Reshaping a nanobody against YoeB

The target is a putative mRNA interferase, YoeB, from Methylobacter sp. The site in question is a stretch of its surface where helices lie beside a strand from the start of the chain.

Target sequence: MISFEQQGWEDYLFWQQTDKTKIKRINQLIRDIQRDPFDGIGKPEALRHGLTGLWSRRIDDEHRLIYSVNDKKIIIAQCRYHYGD

Starting binder, a 125-residue nanobody: DVQLVESGGGSVQAGGSLRLSCAASGKTSDIDVMGWFRQAPGKEREGVAAGVVDISFLYYADSVKGRFTVSLDNAENTVYLQMNSLKPEDTALYYCAASLSISADLLPPEGMDYWGQGTQVTVSS

Structure prediction before any mutation:
């Protein structure tokens, strides 16, 4: 199950309105997270040695998809900039 | 252009189930959002459930959460609404709708570009 935190949804709408190539990449990453949250495309990695409960996948050099996984729920926290920006 | 045709409406006793179908035709690859809406007599049309098709992100009205489920059949360009634990308050004309864009809110009817003709659902006590 996919859900969005407010920042993640605002970022998603930003890309939907401004850059079709970015939104296609983000959608590809989200579908791959649904298939396997911890392995796949975009170099998945646990942030801060897993202390945050957050994962990152690479959109491009500047942007990351930040998400968490709780049981079967995937929560998109951010998909613009690096985490902490 | 997109055309939407609903089916599967009918009458059922409270607690029963129905499954609605919406067959989409035309330029369906341009659809970003699909949703189900309903209108009871004398009331405004309201969103029941909608979703961003490419990622299967689905959002449900609070009144139907846990009872209704949307699913997709990409091979048939068909969207389903499984309605379980039906209540007399669910009695309405149900519409399938589609949008070529994604707005901040998915359930307002004014965000939709195309509408079906509707299928009647009647739930008796």
């Amino acid at each position: 199950m996919i859900s969005f935190e407010q920042q993640g949804w605002e970022d998603y709408l930003f890309w939907q309105q401004t850059d079709k190539t970015k939104i296609k990449r983000i959608n590809q990453l989200i579908r791959d997270i649904q298939r396997d949250p911890f392995d796949g495309i975009g170099k998945p990695e646990a942030l801060r040695h897993g202390l945050t409960g957050l994962w990152s996948r690479r959109i491009d050099d500047e942007h990351r998809l930040i998400y968490s996984v709780n049981d079967k729920k995937i929560i998109i926290a951010q998909c613009r900039y690096h985490y902490g920006d | 252009d997109v055309q939407l045709v609903e089916s599967g409406g009918g009458s059922v006793q409270a607690g029963g189930s129905l499954r609605l179908s919406c067959a989409a035709s035309g330029k369906t690859s341009d659809i970003d959002v699909m949703g189900w809406f309903r209108q009871a007599p004398g009331k405004e049309r309201e969103g029941v459930a909608a979703g961003v098709v490419d990622i299967s992100f689905l959002y449900y009205a609070d009144s139907v959460k846990g009872r209704f489920t949307v699913s997709l059949d990409n091979a048939e360009n068909t969207v389903y609404l499984q309605m379980n634990s039906l209540k007399p308050e669910d009695t309405a004309l149900y519409y399938c709708a589609a949008s070529l864009s994604i707005s901040a809110d998915l359930l307002p009817p004014e965000g939709m570009d195309y509408w079906g003709q509707g299928t009647q659902v009647t739930v008796s006590s």

Numbering is sequential along each chain and follows no antibody scheme. On the target, the strand supplies Ile2, Ser3 and Phe4, and the helices supply Trp9, Tyr12, Leu13, Gln16, Asn27, Ile30, Arg31 and Gln34. Every structure and outcome here is computed, and none has been tested by experiment. Each step makes a mutation in the binder and compares it with the current lead, the best design so far, which at first is the starting nanobody.

What does F57N do in CDR2, where the binder's Phe57 rests against the target's Ile2, Ser3, Phe4 and Trp9? Predicted affinity decreases sharply, and the variant has no reliable placement on the target. Asparagine is small and polar, so it probably cannot cover the largely hydrophobic surface that the phenyl ring buries.

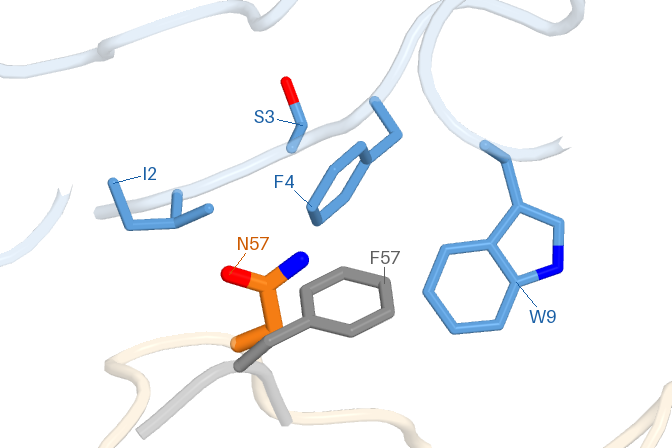
F57N, laid onto the earlier design's pose beside target Ile2, Ser3, Phe4 and Trp9, with the old side chain gray, the new one orange and target residues blue. In every panel, a dashed line is a polar contact in that particular model; the text counts only contacts that most of the models share.

How does S103W fare in CDR3, where the binder's Ser103 only grazes the target's Trp9 and Leu13? It decreases predicted affinity. Tryptophan makes hardly more contact than serine, although the neighboring binder residue Ile102 now reaches the target's Tyr12. The likely drawback is a large hydrophobic ring left with little to bury itself against.

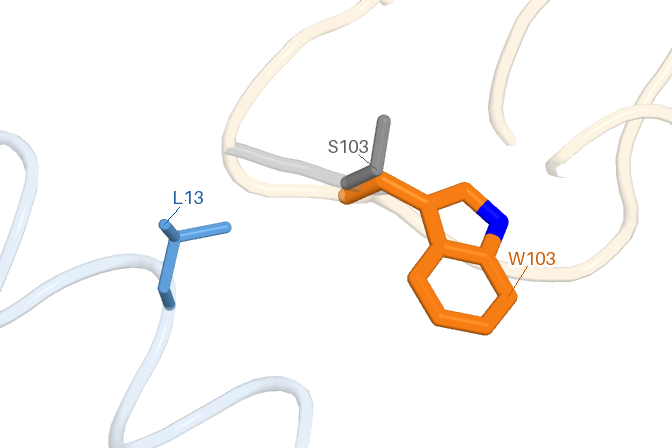
S103W, shown with target Leu13.

The binder's Asp54, in CDR2, is joined to the target's Arg31 by a backbone hydrogen bond, so what happens with D54G? There is a large decrease in predicted affinity, and the pose becomes uncertain. Glycine can still form backbone bonds, but it removes a negative charge near the arginine and may let the loop move too freely.

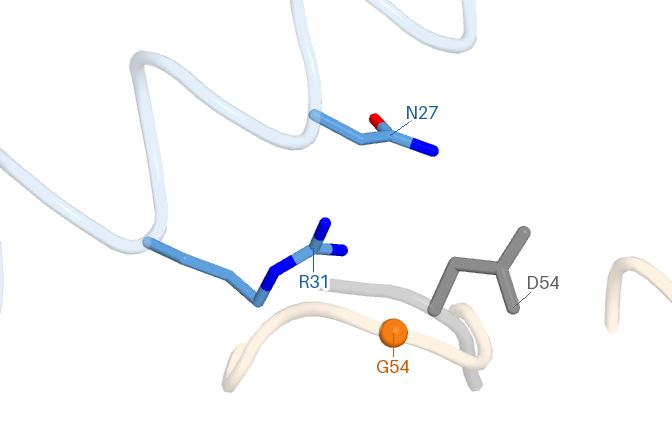
D54G, shown with target Asn27 and Arg31.

What follows from I55N, given that the binder's Ile55 in CDR2 nestles among the target's Phe4, Tyr12, Asn27 and Ile30? Predicted affinity decreases steeply, with no trustworthy model of the complex. Asparagine is not far from isoleucine in size, which points to polarity as the problem. Burying an amide costs it its hydrogen bonds to water, and this mostly nonpolar pocket probably offers little in return.

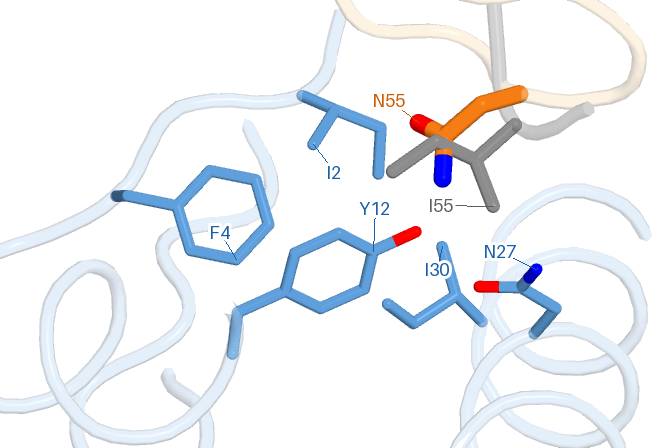
I55N, laid onto the earlier design's pose with target Ile2, Phe4, Tyr12, Asn27 and Ile30.

How does S103I change things at the binder's Ser103, on the fringe of the target's Trp9 and Leu13? The result is a decrease in predicted affinity. The variant cannot be positioned with confidence, so there are no contacts to explain it. As with tryptophan, a hydrophobic side chain may be poorly suited to such an exposed spot.

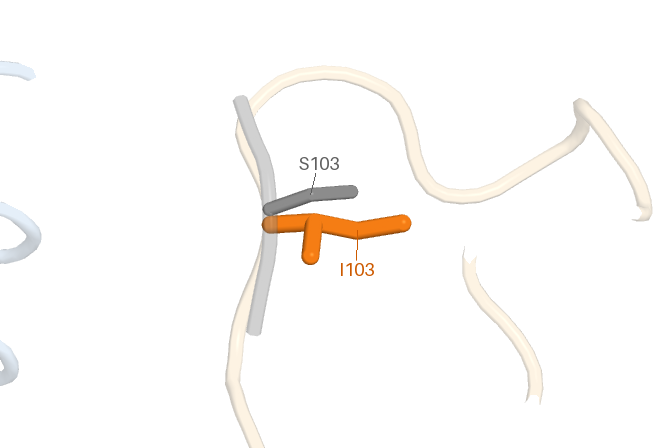
S103I, with no target residue close enough to be drawn.

What about I55W, which puts an aromatic ring where the binder's Ile55 meets the target's Phe4, Tyr12, Asn27 and Ile30? Predicted affinity decreases greatly, and again no dependable pose emerges. Tryptophan is hydrophobic, but it is much larger than isoleucine and probably does not fit. Together with asparagine, it suggests that this pocket selects for both size and nonpolar character.

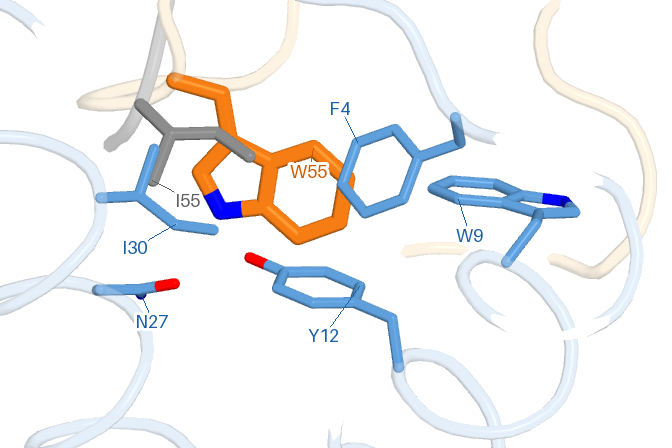
I55W, laid onto the earlier design's pose with target Phe4, Trp9, Tyr12, Asn27 and Ile30.

Where does D54H take the design, replacing the binder's Asp54 and its backbone link to the target's Arg31? Predicted affinity decreases, though less than with glycine. His54 keeps the backbone hydrogen bond, so the contacts alone do not explain the difference. One plausible cause is that histidine, usually neutral, lacks aspartate's attraction to the positive arginine.

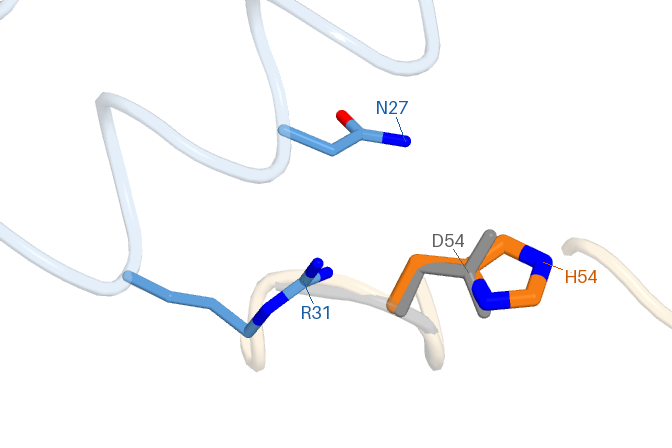
D54H, shown with target Asn27 and Arg31.

What is the effect of F57Y, which adds a hydroxyl to the binder ring lying on the target's Ile2, Ser3, Phe4 and Trp9? This small addition brings a large decrease in predicted affinity and leaves the binding mode unresolved. The tip of the ring may sit where there is neither room nor a hydrogen-bonding partner for an oxygen. Being aromatic does not appear to be enough here.

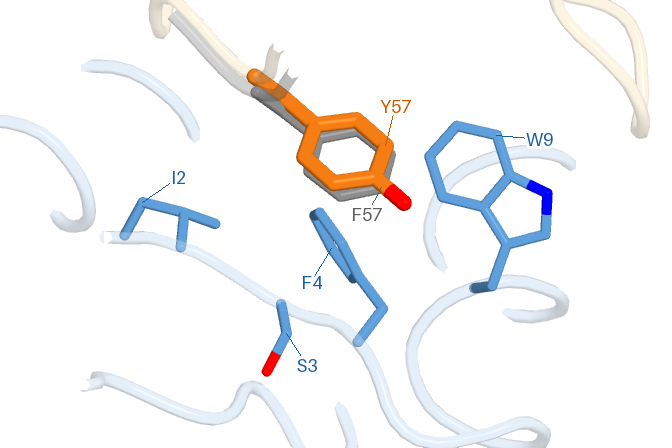
F57Y, shown with target Ile2, Ser3, Phe4 and Trp9.

What comes of D54E, which lengthens the binder's Asp54 by one carbon beside its backbone bond to the target's Arg31? Predicted affinity increases, and this variant becomes the current lead. Glu54 forms a salt bridge with Arg31, and it also lies against the target's Asn27 and hydrogen bonds to it. Elsewhere, the binder's Ile55 gains a backbone hydrogen bond to the target's Gln34, while the binder's Asp32 in CDR1 loses its hydrogen bond to the target's Gln16. The extra length probably carries the same negative charge to partners that aspartate could not reach. The following steps build on Glu54.

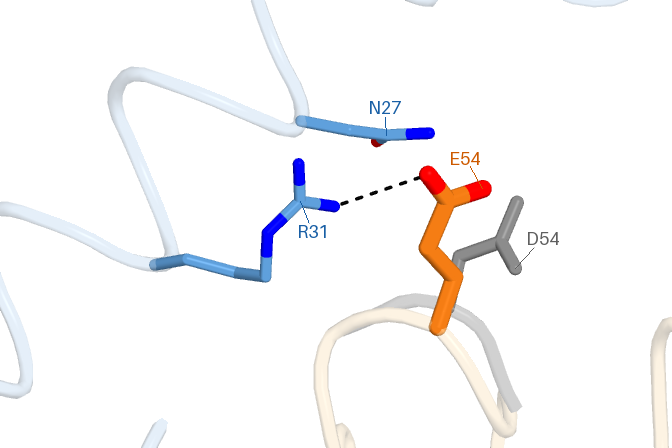
D54E, shown with target Asn27 and Arg31.

In the current lead, the binder's Ile102 in CDR3 leans on the target's Trp9 and Gln16, so how does I102T compare? Predicted affinity decreases. Thr102 keeps those contacts, adds the target's Leu13 and hydrogen bonds to Gln16, but the backbone bond between binder Ile55 and target Gln34 disappears. Threonine is branched like isoleucine but smaller and more polar, and its new hydrogen bond seems not to repay the lost hydrophobic bulk.

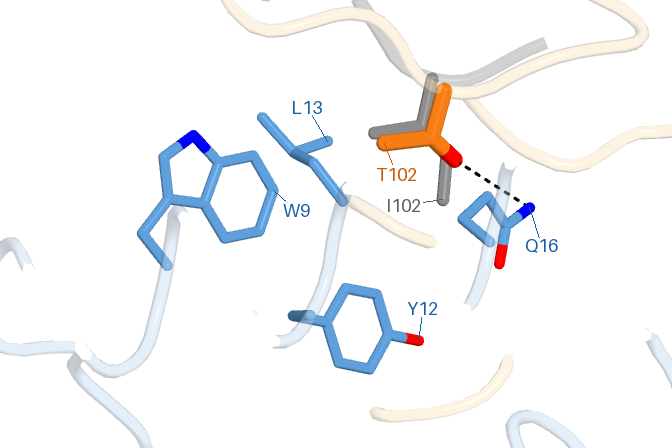
I102T, shown with target Trp9, Tyr12, Leu13 and Gln16.

What does V52R do in CDR2, where the binder's Val52 lightly brushes the target's Trp9 and Tyr12? It causes a severe decrease in predicted affinity, and no credible pose is found. Light contact need not mean spare room. Valine lies close to the hydrophobic center of the site, where a long, charged arginine would probably be crowded and cut off from water.

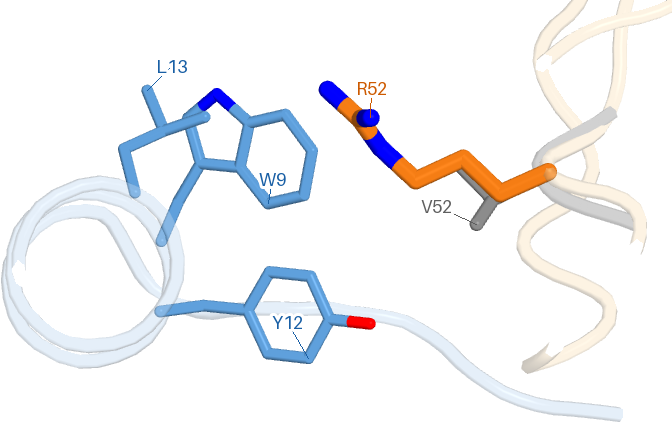
V52R, laid onto the earlier design's pose with target Trp9, Tyr12 and Leu13.

How does F57L behave, with an aliphatic side chain in place of the binder's Phe57 against the target's Ile2, Ser3, Phe4 and Trp9? Predicted affinity decreases, but without the collapse seen for asparagine and tyrosine. Leu57 still meets Ile2, Phe4 and Trp9 while losing Ser3, and the binder's Glu54 now also presses against the target's Arg31. Leucine appears to supply the nonpolar character this patch needs while covering it less fully than a flat ring.

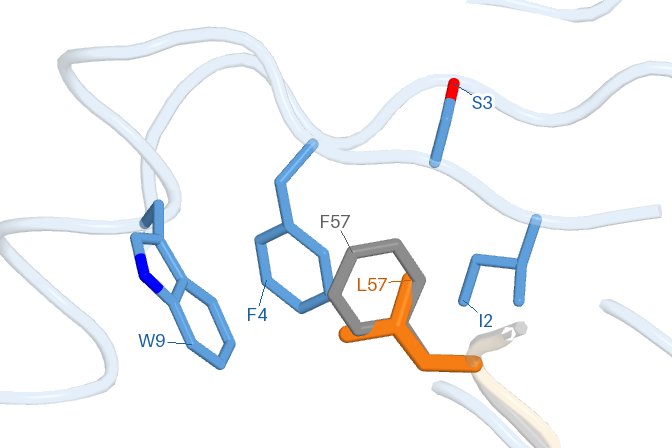
F57L, shown with target Ile2, Ser3, Phe4 and Trp9.

And what of F57E, which places a carboxylate where the binder's Phe57 covers the target's Ile2, Ser3, Phe4 and Trp9? The decrease in predicted affinity is large, and the complex can no longer be modelled with confidence. None of these target side chains offers a positive charge, so burying glutamate here is probably very costly.

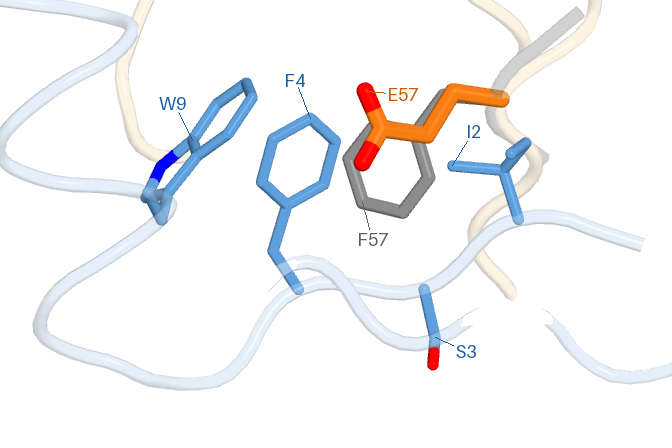
F57E, laid onto the earlier design's pose with target Ile2, Ser3, Phe4 and Trp9.

What happens when I102Y brings a ring to the spot where the binder's Ile102 touches the target's Trp9 and Gln16? Predicted affinity decreases markedly. Tyr102 contacts Trp9, Leu13 and Gln16, but binder Ile55 loses its backbone bond to target Gln34. Threonine loses that bond too at a smaller cost, so the contacts do not account for the size of the drop. The bulky ring may keep the rest of the binder from seating well.

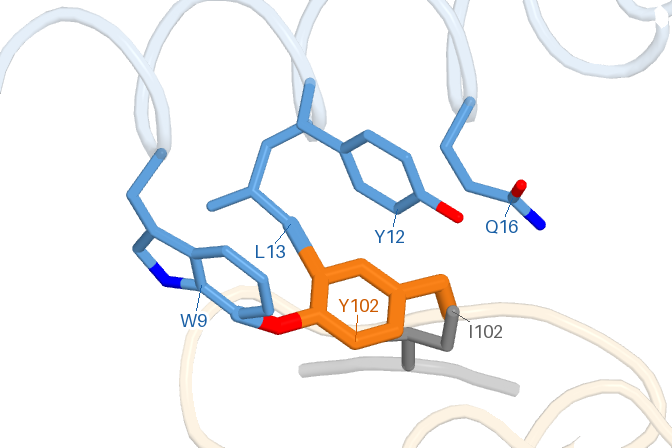
I102Y, shown with target Trp9, Tyr12, Leu13 and Gln16.

How does S103R turn out, given the slight contact between the binder's Ser103 and the target's Trp9 and Leu13? This time predicted affinity increases, and the variant carrying both Glu54 and Arg103 becomes the current lead. Arg103 only skims the same target residues, so no new contact explains the gain. A flexible, charged side chain may simply suit a position facing water, which would also fit the results for tryptophan and isoleucine.

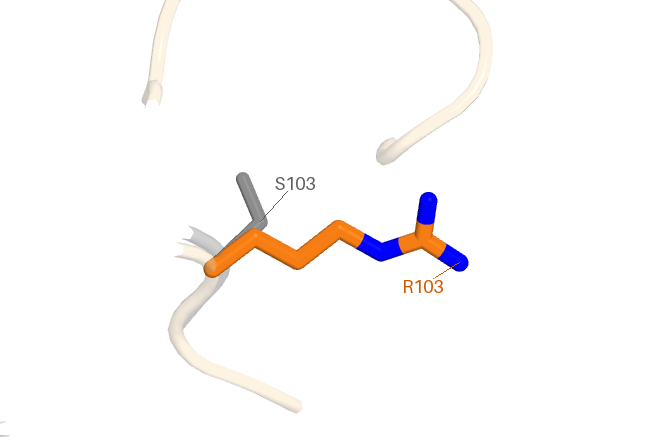
S103R, with no target residue near enough to be drawn.

With Arg103 in place, what does E54D do at the binder's Glu54, which engages the target's Asn27 and Arg31? Returning to aspartate decreases predicted affinity. The salt bridge and the contacts with Asn27 vanish, leaving a backbone hydrogen bond to Arg31. Glutamate thus outperforms aspartate with either serine or arginine at position 103, which supports the idea that reach matters as well as charge.

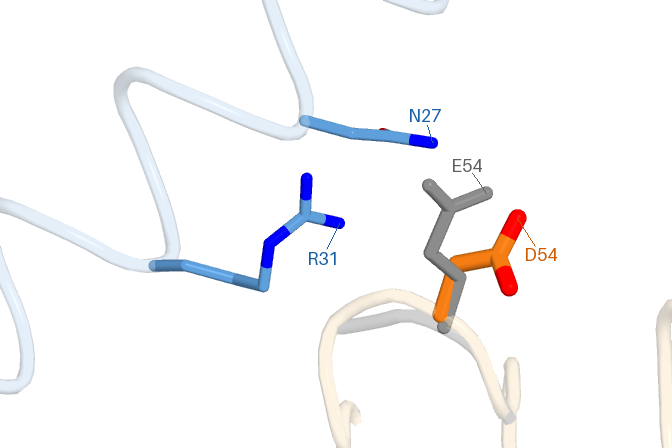
E54D, shown with target Asn27 and Arg31.

What does I102Q bring, setting an amide where the binder's Ile102 lies against the target's Trp9 and Gln16? Predicted affinity decreases heavily, and the binder's placement is left in doubt. Glutamine could in principle pair with Gln16, but it is flexible and polar. Taken with threonine and tyrosine, it suggests that a compact, branched, nonpolar side chain fits best here.

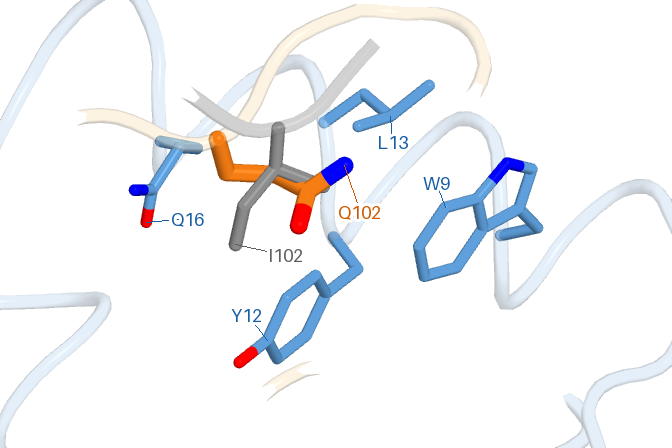
I102Q, shown with target Trp9, Tyr12, Leu13 and Gln16.

The best design overall is D54E/S103R. Its predicted affinity is far higher than that of the starting nanobody, although its modelled interface is only moderately confident.

Final sequence: DVQLVESGGGSVQAGGSLRLSCAASGKTSDIDVMGWFRQAPGKEREGVAAGVVEISFLYYADSVKGRFTVSLDNAENTVYLQMNSLKPEDTALYYCAASLSIRADLLPPEGMDYWGQGTQVTVSS

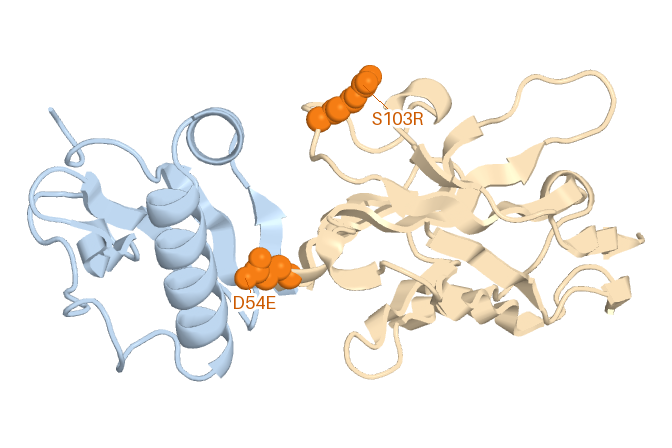
The whole final complex, with the target pale blue, the binder pale orange and the side chains changed by D54E/S103R as orange spheres.

The predictions favor a closely fitted hydrophobic core. On the binder, Phe57 covers the target's Ile2, Ser3, Phe4 and Trp9, and Ile55 fills the pocket of Phe4, Tyr12, Asn27 and Ile30. Ile102 lies against the target's Trp9 and Gln16, with the small Val52 also resting on Trp9. Backbone hydrogen bonds join binder Ala104 to target Trp9 and binder Ile55 to target Gln34.

Around that core, the predictions favor an acid at binder position 54 long enough to reach the target's Asn27 and Arg31, and, for less clear reasons, arginine at position 103. They count against polar or charged replacements in the core, bulky rings at 55 and 102, even an added hydroxyl at 57, a short or uncharged residue at 54, and hydrophobic side chains at 103.